# A nanobody against sirohydrochlorin cobaltochelatase

The starting design is a nanobody that lies across a lysine-rich helix and the neighbouring strand of sirohydrochlorin cobaltochelatase from Methanosarcinales. All structures and binding changes here come from a computational model, and none is measured. Numbering is sequential along each chain, not by an antibody scheme.

Target: MDEIGILVMGHGSKLPYNKEIVESVAKNLAKKHDIRVQTAYMGMNEPSIEEGLRMLAETGVKRIVAVPIFLAHGVHTLKDIPRVLGVSEGKTESITVNGNTVEVSYAGPLGADERIADIAFSRVQEVL

Starting design: QVQLQESGGGLVQAGGSLRLSCTTSGLISIIDDMSWFRQAPGEEREFVGAIELSSGNTDYADSVKGRFTISRDNAKNTFYLQMNSLKTEDTAVYYCAALVSDPDRPGLYYNYWGQGTQVTVSS

Here is the predicted structure of the unmutated complex.
């Protein structure tokens, strides 16, 4: 795992909430799995996806796995992000960033995971 | 420049207790979390638990919840792993590690590790 970096991608927002979630996810990934993690955003927050990719590549990792912190597929995950990454979902492409050759893989969104229902039920309980 | 040093490992019977220490020195202001990992022979290193320095919040692997507790002594720059109700499965080399956000190096990752301390739980 020492040669792998994770690019945790959020939508971005003028409000702080998306950034707070994305940073929390990134911290927990790095904390529990001992993997270098960089956050990035489609807009309104920094770094951009392009900048985040460059930042990770410069650390010497050999492979970057880009993961979108989105509940489901949509225009952003199917069109916008693949275009910026140069990589289709579930695929891996070799790219050169500032003279560094790195493999980039694009993972899917969170999707229909049972753990999301547990979180939702906790939110229900908080207002009962 | 953070230095970490573990101590307190040893041989203990199942059901017993042991307290590990991790002394920190250097630029501790860059540390987000202090964490414990362990590695049994032939296994990958696994997360045990962490304490976030800014909040004091702790997080534990499911396998140790309720049995292990992380605490901090700010005056001594020392972190502890209190291990109770030990099982033979807890036998491993235990490492402390610092999760850092270094402005000179992008990303969040464990930059600093101790050398490890052996814990052996006999039946």
């Amino acid at each position: 795992m020492d040669e792998i970096g994770i690019l945790v991608m959020g939508h971005g927002s003028k409000l702080p909430y998306n950034k707070e979630i994305v940073e929390s996810v990134a911290k927990n990934l790095a904390k529990k799995h001992d993997i270098r993690v960089q956050t990035a955003y489609m807009g309104m927050n920094e770094p951009s996806i392009e900048e985040g990719l460059r930042m990770l590549a410069e650390t010497g990792v050999k492979r970057i796995v880009a993961v979108p912190i989105f509940l489901a597929h949509g225009v952003h995950t199917l069109k916008d992000i693949p275009r910026v990454l140069g990589v289709s979902e579930g695929k891996t492409e070799s790219i050169t960033v500032n003279g560094n050759t790195v493999e980039v893989s694009y993972a899917g969104p969170l999707g229909a995971d049972e753990r999301i229902a547990d979180i939702a039920f906790s939110r229900v309980q908080e207002v009962l | 420049q953070v230095q970490l040093q573990e101590s307190g490992g040893g041989l203990v019977q199942a059901g017993g207790s042991l307290r590990l220490s991790c002394t920190t020195s250097g630029l501790i202001s860059i540390i987000d979390d202090m964490s414990w990992f362990r590695q049994a022979p032939g296994e990958e290193r696994e997360f045990v638990g962490a304490i976030e320095l800014s909040s004091g919040n702790t997080d534990y692997a499911d396998s140790v919840k309720g049995r292990f507790t992380i605490s901090r002594d700010n005056a001594k720059n020392t972190f502890y792993l209190q291990m109770n109700s030990l099982k033979t499965e807890d036998t491993a080399v235990y490492y402390c590690a610092a999760l850092v956000s270094d402005p000179d190096r992008p990303g969040l990752y464990y930059n600093y590790w101790g050398q490890g301390t052996q814990v052996t739980v006999s039946s």

The binder's Asp33 (CDR1) and Glu52 (CDR2) form salt bridges with target Lys27, while its Asp59 (CDR2) pairs with target Lys31 and Lys32. Framework residues cover target Lys31, Lys32 and Asp34. CDR3 rests Leu99 on the helix and runs along the target's Arg36 to Gln38.

## Glutamate in place of Leu108, glutamine in place of Tyr109

Once these CDR3 swaps are adopted, the binder is predicted to bind far more loosely. Leu108 originally leans on target Lys27 and pairs its backbone with target Val37, while Tyr109 touches and hydrogen-bonds to target Arg36. The mutant cannot be placed reliably, perhaps because two flexible polar side chains offer too little nonpolar surface. The starting design remains the running best.

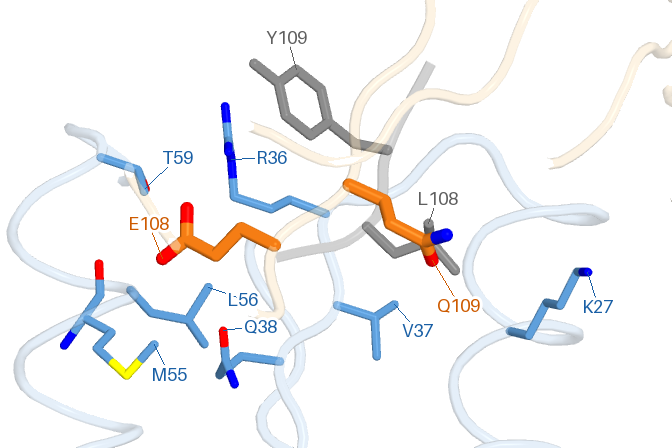
Glu108 and Gln109, laid onto the earlier pose near target Lys27, Arg36 and Val37, with old side chains gray, new ones orange and target residues blue. Throughout, dashed lines are the polar contacts of just the one model drawn; the description keeps to bonds found in a majority of the models.

## Tyrosine in place of Ala50

This CDR2 mutant is expected to bind about equally well. Alanine touches target Lys31, and the larger ring reaches Lys32 too, but the binder's Asp59 loses its salt bridge to Lys31. Gain and loss may cancel, and alanine stays.

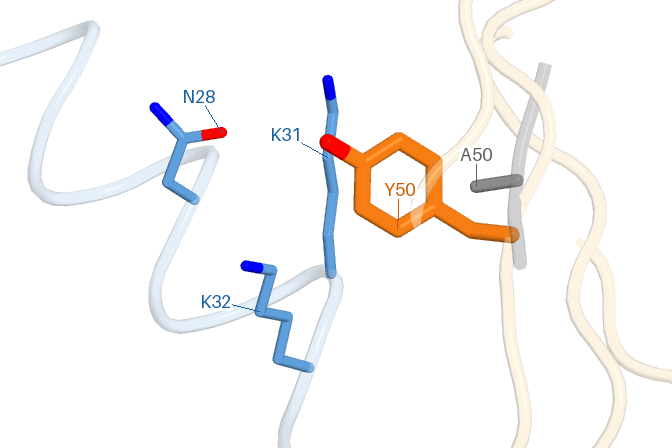
Tyrosine in place of Ala50, with target Lys31 and Lys32.

## Glutamine in place of Asp33

Modelled with the target, this CDR1 mutant is seemingly a stronger binder, and it becomes the running best. The salt bridge to target Lys27 gives way to a hydrogen bond and close contact with Lys31. The binder's Asp32 takes over Lys27, while its Glu52 lets go. The benefit may lie in this rearrangement more than in the amide itself.

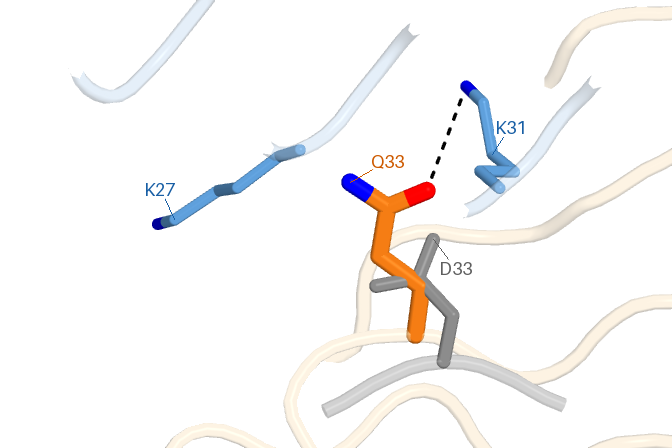
Glutamine in place of Asp33, with target Lys27 and Lys31.

## Leucine in place of Ser101, tryptophan in place of Tyr109

With both CDR3 swaps, predicted binding tightens, and they are carried forward. Position 101 has no lasting target contact in either form. CDR3 already sits differently in the running best than at the start: Tyr109 now lies against target Glu23, Ala26 and Lys27, hydrogen-bonds to Glu23 and pairs its backbone with Val37.

Tryptophan keeps both bonds and still covers Ala26 and Lys27. The binder's Glu52 regains target Lys27, although its Gln33 loses a hydrogen bond. A broad ring with a donor nitrogen plausibly suits this site, but neither swap is tested alone.

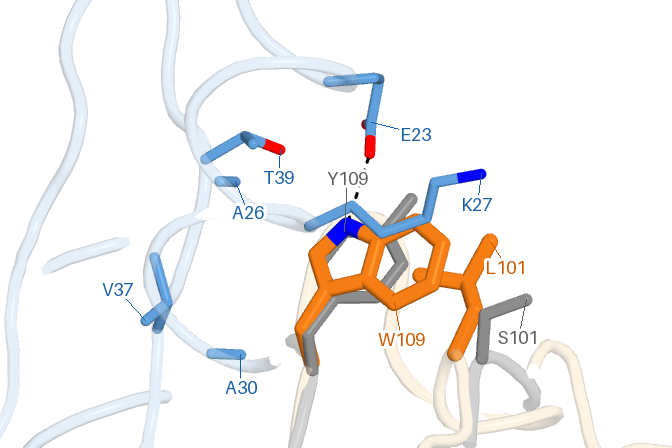
Tryptophan in place of Tyr109 and leucine in place of Ser101, with target Glu23, Ala26, Lys27 and Val37.

## Isoleucine in place of Leu108

This mutant is expected to bind worse, so leucine stays. Leucine now nestles against target Gln38 and Thr59, whereas isoleucine touches Arg36 instead. The two are similarly hydrophobic, which suggests that branching close to the backbone spoils the fit.

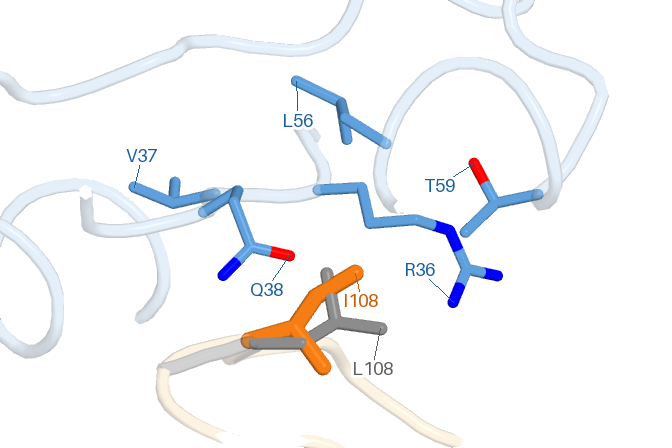
Isoleucine in place of Leu108, with target Arg36, Gln38 and Thr59.

## Serine in place of Asp59

In the modelled complex, this mutant appears to be a weaker binder and is dropped. Salt bridges to target Lys31 and Lys32 dwindle to a hydrogen bond with Lys31. A short, neutral hydroxyl is probably a poor substitute for a carboxylate between positive charges.

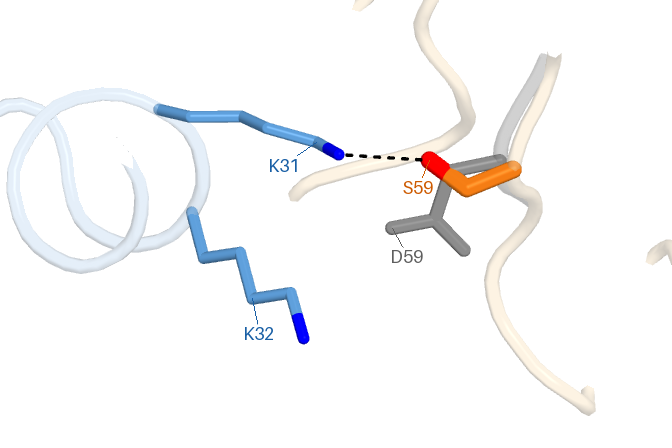
Serine in place of Asp59, with target Lys31 and Lys32.

## Tryptophan in place of Asn111

Once this CDR3 swap is made, the computed binding is far looser, so asparagine stays. Asparagine hydrogen-bonds to the backbone of target Ala30. Tryptophan does too, and also reaches target His33 and Lys31. However, the binder's Phe47, Ala50 and Asp59 all lose their interactions with Lys31, suggesting that the ring disturbs a well-held lysine.

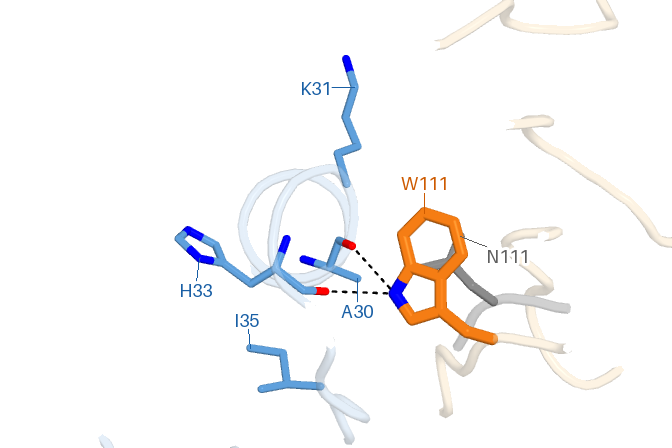
Tryptophan in place of Asn111, with target Ala30, Lys31 and His33.

## Tryptophan in place of Leu99

This CDR3 mutant is predicted to bind far worse and is set aside. Leucine sits against target Ala30 and Lys31, but with tryptophan the model finds no dependable arrangement. The space beside the helix may be too small for the ring.

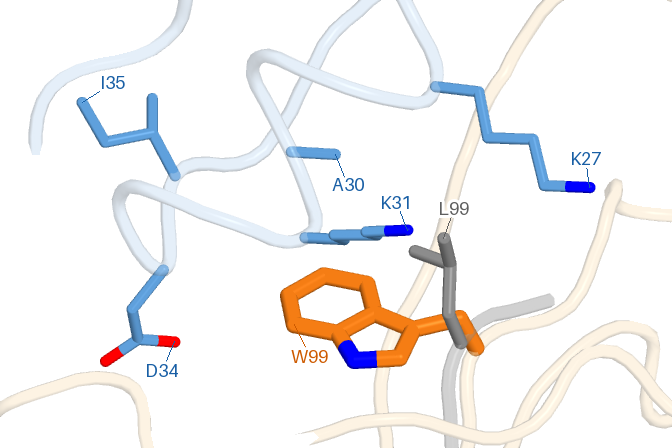
Tryptophan in place of Leu99, with target Lys27, Ala30 and Lys31.

## Aspartate in place of Gln33

As modelled, this mutant seems a stronger binder and becomes the running best. Glutamine by now only touches target Lys31. Aspartate keeps that contact and forms salt bridges with both Lys27 and Lys31, while the binder's Asp59 gives up Lys31.

This reverses the earlier swap, yet each direction is a predicted gain. Aspartate originally bridged only Lys27, so its value probably depends on the surrounding design and how it sits.

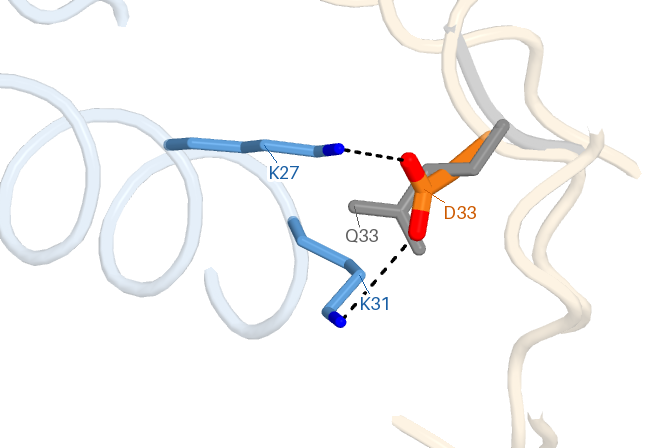
Aspartate in place of Gln33, with target Lys27 and Lys31.

## Glutamine in place of Asp59, tryptophan in place of Leu99

With this pair adopted, the binder is expected to hold the target far more loosely. Asp59 bridges to target Lys32 and Leu99 touches target Lys27, Ala30 and Lys31, but the mutant yields no trustworthy complex. Trp99 alone had a similar effect, so glutamine's share is unknown. Neither is kept.

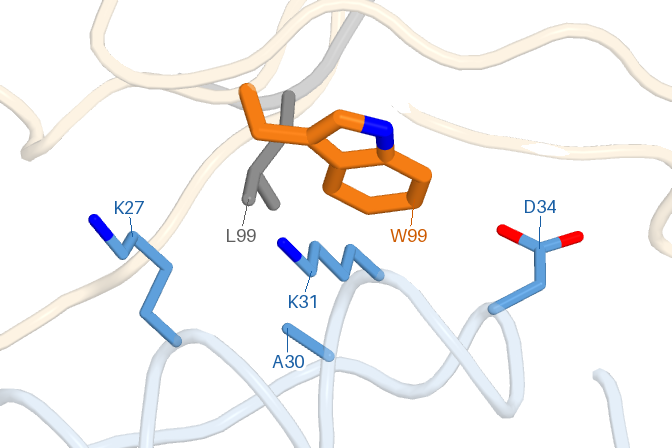
Tryptophan in place of Leu99, with target Lys27, Ala30 and Lys31.

## Isoleucine in place of Met34, valine in place of Leu53

This mutant is predicted to bind about equally and is not retained. These binder positions, in CDR1 and CDR2, make no persistent contact with the target before or after, which may explain the indifference.

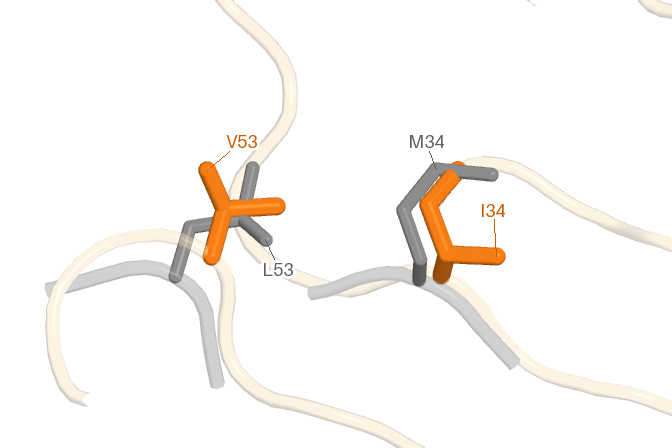
Isoleucine in place of Met34 and valine in place of Leu53, with no target residue near enough to draw.

## Glutamine in place of Leu99

Modelled in complex, this mutant looks a much weaker binder, and leucine stays. Glutamine keeps the contact with target Lys31 but loses Lys27 and Ala30. Together with the tryptophan result, this suggests a need for a medium-sized nonpolar group against the alanine and the lysines' hydrocarbon stems.

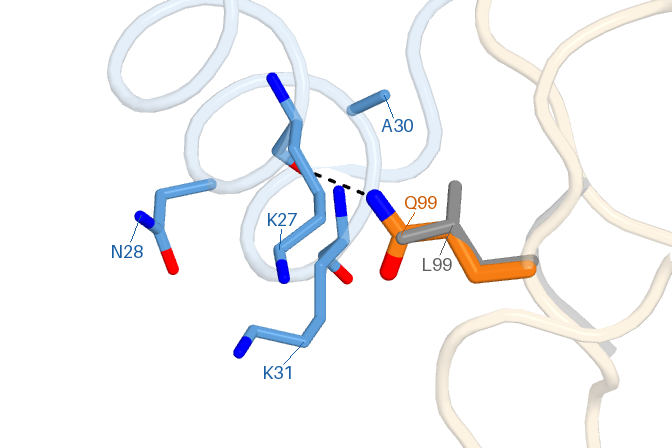
Glutamine in place of Leu99, with target Lys27, Ala30 and Lys31.

## Phenylalanine in place of Tyr110, threonine in place of Asn111

Once these CDR3 swaps are in, predicted binding loosens, and both are dropped. Phenylalanine settles against target Arg36, which tyrosine only grazes. Threonine merely brushes target Ala30 and loses asparagine's hydrogen bond to its backbone. That loss is a plausible cause, though the swaps are not separated.

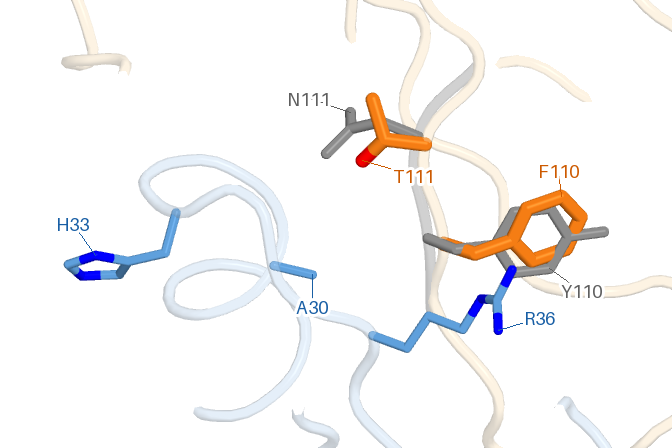
Phenylalanine in place of Tyr110 and threonine in place of Asn111, with target Ala30 and Arg36.

## Threonine in place of both Gly107 and Leu108

This CDR3 mutant is expected to bind far worse and is discarded. Thr107 keeps glycine's backbone bonds to target Gln38 and Thr39, adds hydrogen bonds and touches target Pro47. Thr108 trades leucine's snug contact with target Arg36, Gln38 and Thr59 for a hydrogen bond to Gln38, and the binder's Trp109 loses its bond to target Glu23. The new polar contacts may not repay the lost packing or glycine's backbone freedom.

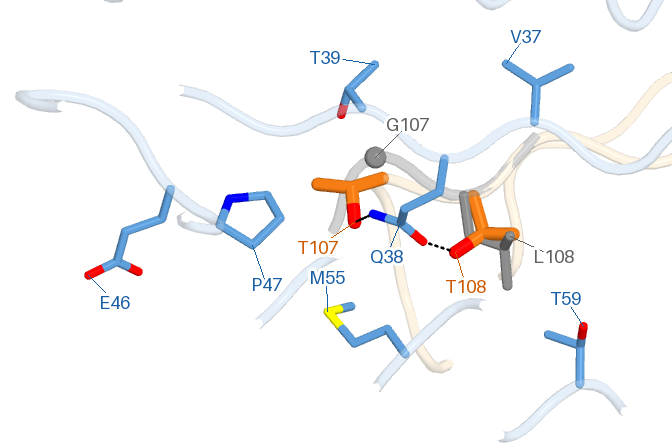
Threonine in place of Gly107 and Leu108, with target Gln38, Thr39, Pro47 and Thr59.

## Aspartate in place of Tyr110

In the model, this mutant is seemingly no different as a binder, so tyrosine stays. A glancing contact with target Arg36 becomes a close one with a salt bridge. The ion pair may only just offset the cost of stripping water from the charges.

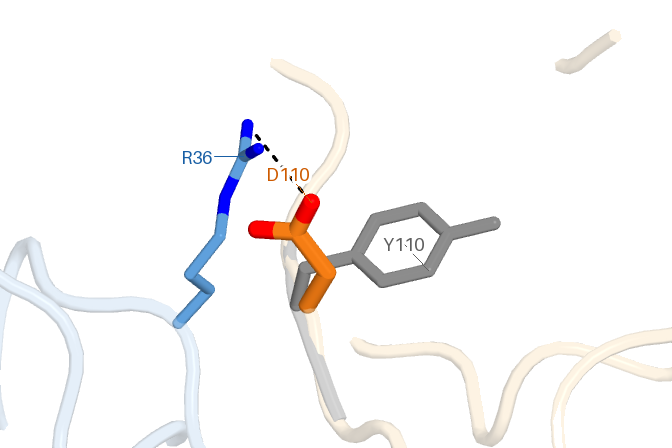
Aspartate in place of Tyr110, with target Arg36.

## Lysine in place of Arg105

With this CDR3 swap, the binder is predicted to bind as before, and arginine is retained. It only skims target Met55 and Thr59, and lysine makes no regular contact, so little seems at stake.

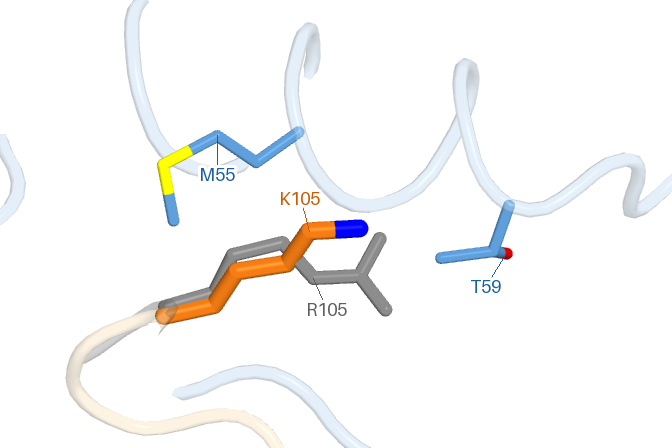
Lysine in place of Arg105, with target Met55 and Thr59.

## Threonine in place of Ile28, asparagine in place of Asp104

This mutant is expected to bind about equally, leaving the running best unchanged. Neither binder position, in CDR1 or CDR3, engages the target consistently with either side chain.

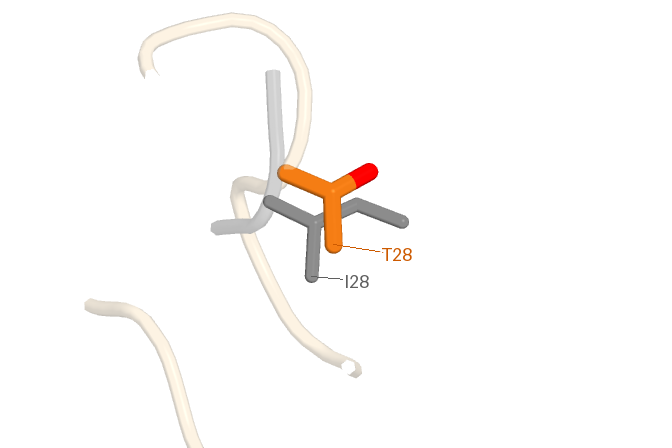
Threonine in place of Ile28, with no target residue near enough to draw.

## The final design and what the target wants

The best design overall is the mutant that restores Asp33. It differs from the start only by Leu101 and Trp109, yet its complex is confidently modelled and its predicted binding is far stronger.

Final design: QVQLQESGGGLVQAGGSLRLSCTTSGLISIIDDMSWFRQAPGEEREFVGAIELSSGNTDYADSVKGRFTISRDNAKNTFYLQMNSLKTEDTAVYYCAALVLDPDRPGLWYNYWGQGTQVTVSS

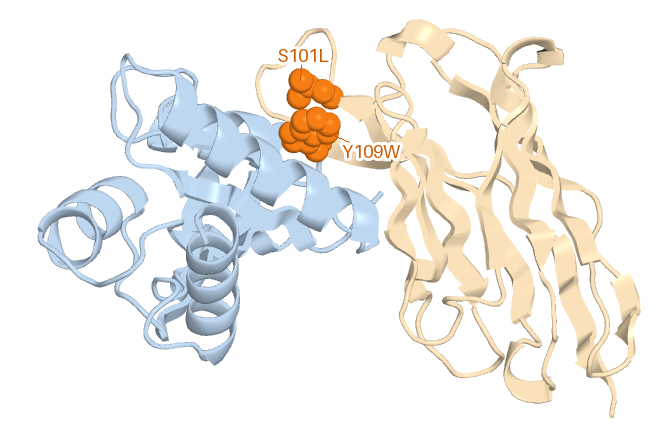
The final complex, with the target pale blue, the binder pale orange and the side chains that differ from the start as orange spheres.

The predictions favor acidic side chains around the target's Lys27, Lys31 and Lys32, supplied here by the binder's Asp33, Glu52 and Asp59, although the preference at 33 depends on context. In CDR3 they favor leucine at 99 against the helix, leucine at 108 against target Gln38 and Thr59, and a compact amide at 111 to bond with the backbone of target Ala30. Tryptophan at 109, introduced alongside Leu101, covers target Ala26 and Lys27 and bonds to Glu23. The backbones of the binder's Gly107 and Trp109 pair with the target strand.

The predictions disfavor tryptophan at binder positions 99 and 111, glutamine at 99, serine at 59 and reshaping the Gly107 and Leu108 segment. The extra contacts tried at 50 and 110 bring no computed gain, so a new contact is best judged by what it displaces as well as by what it adds.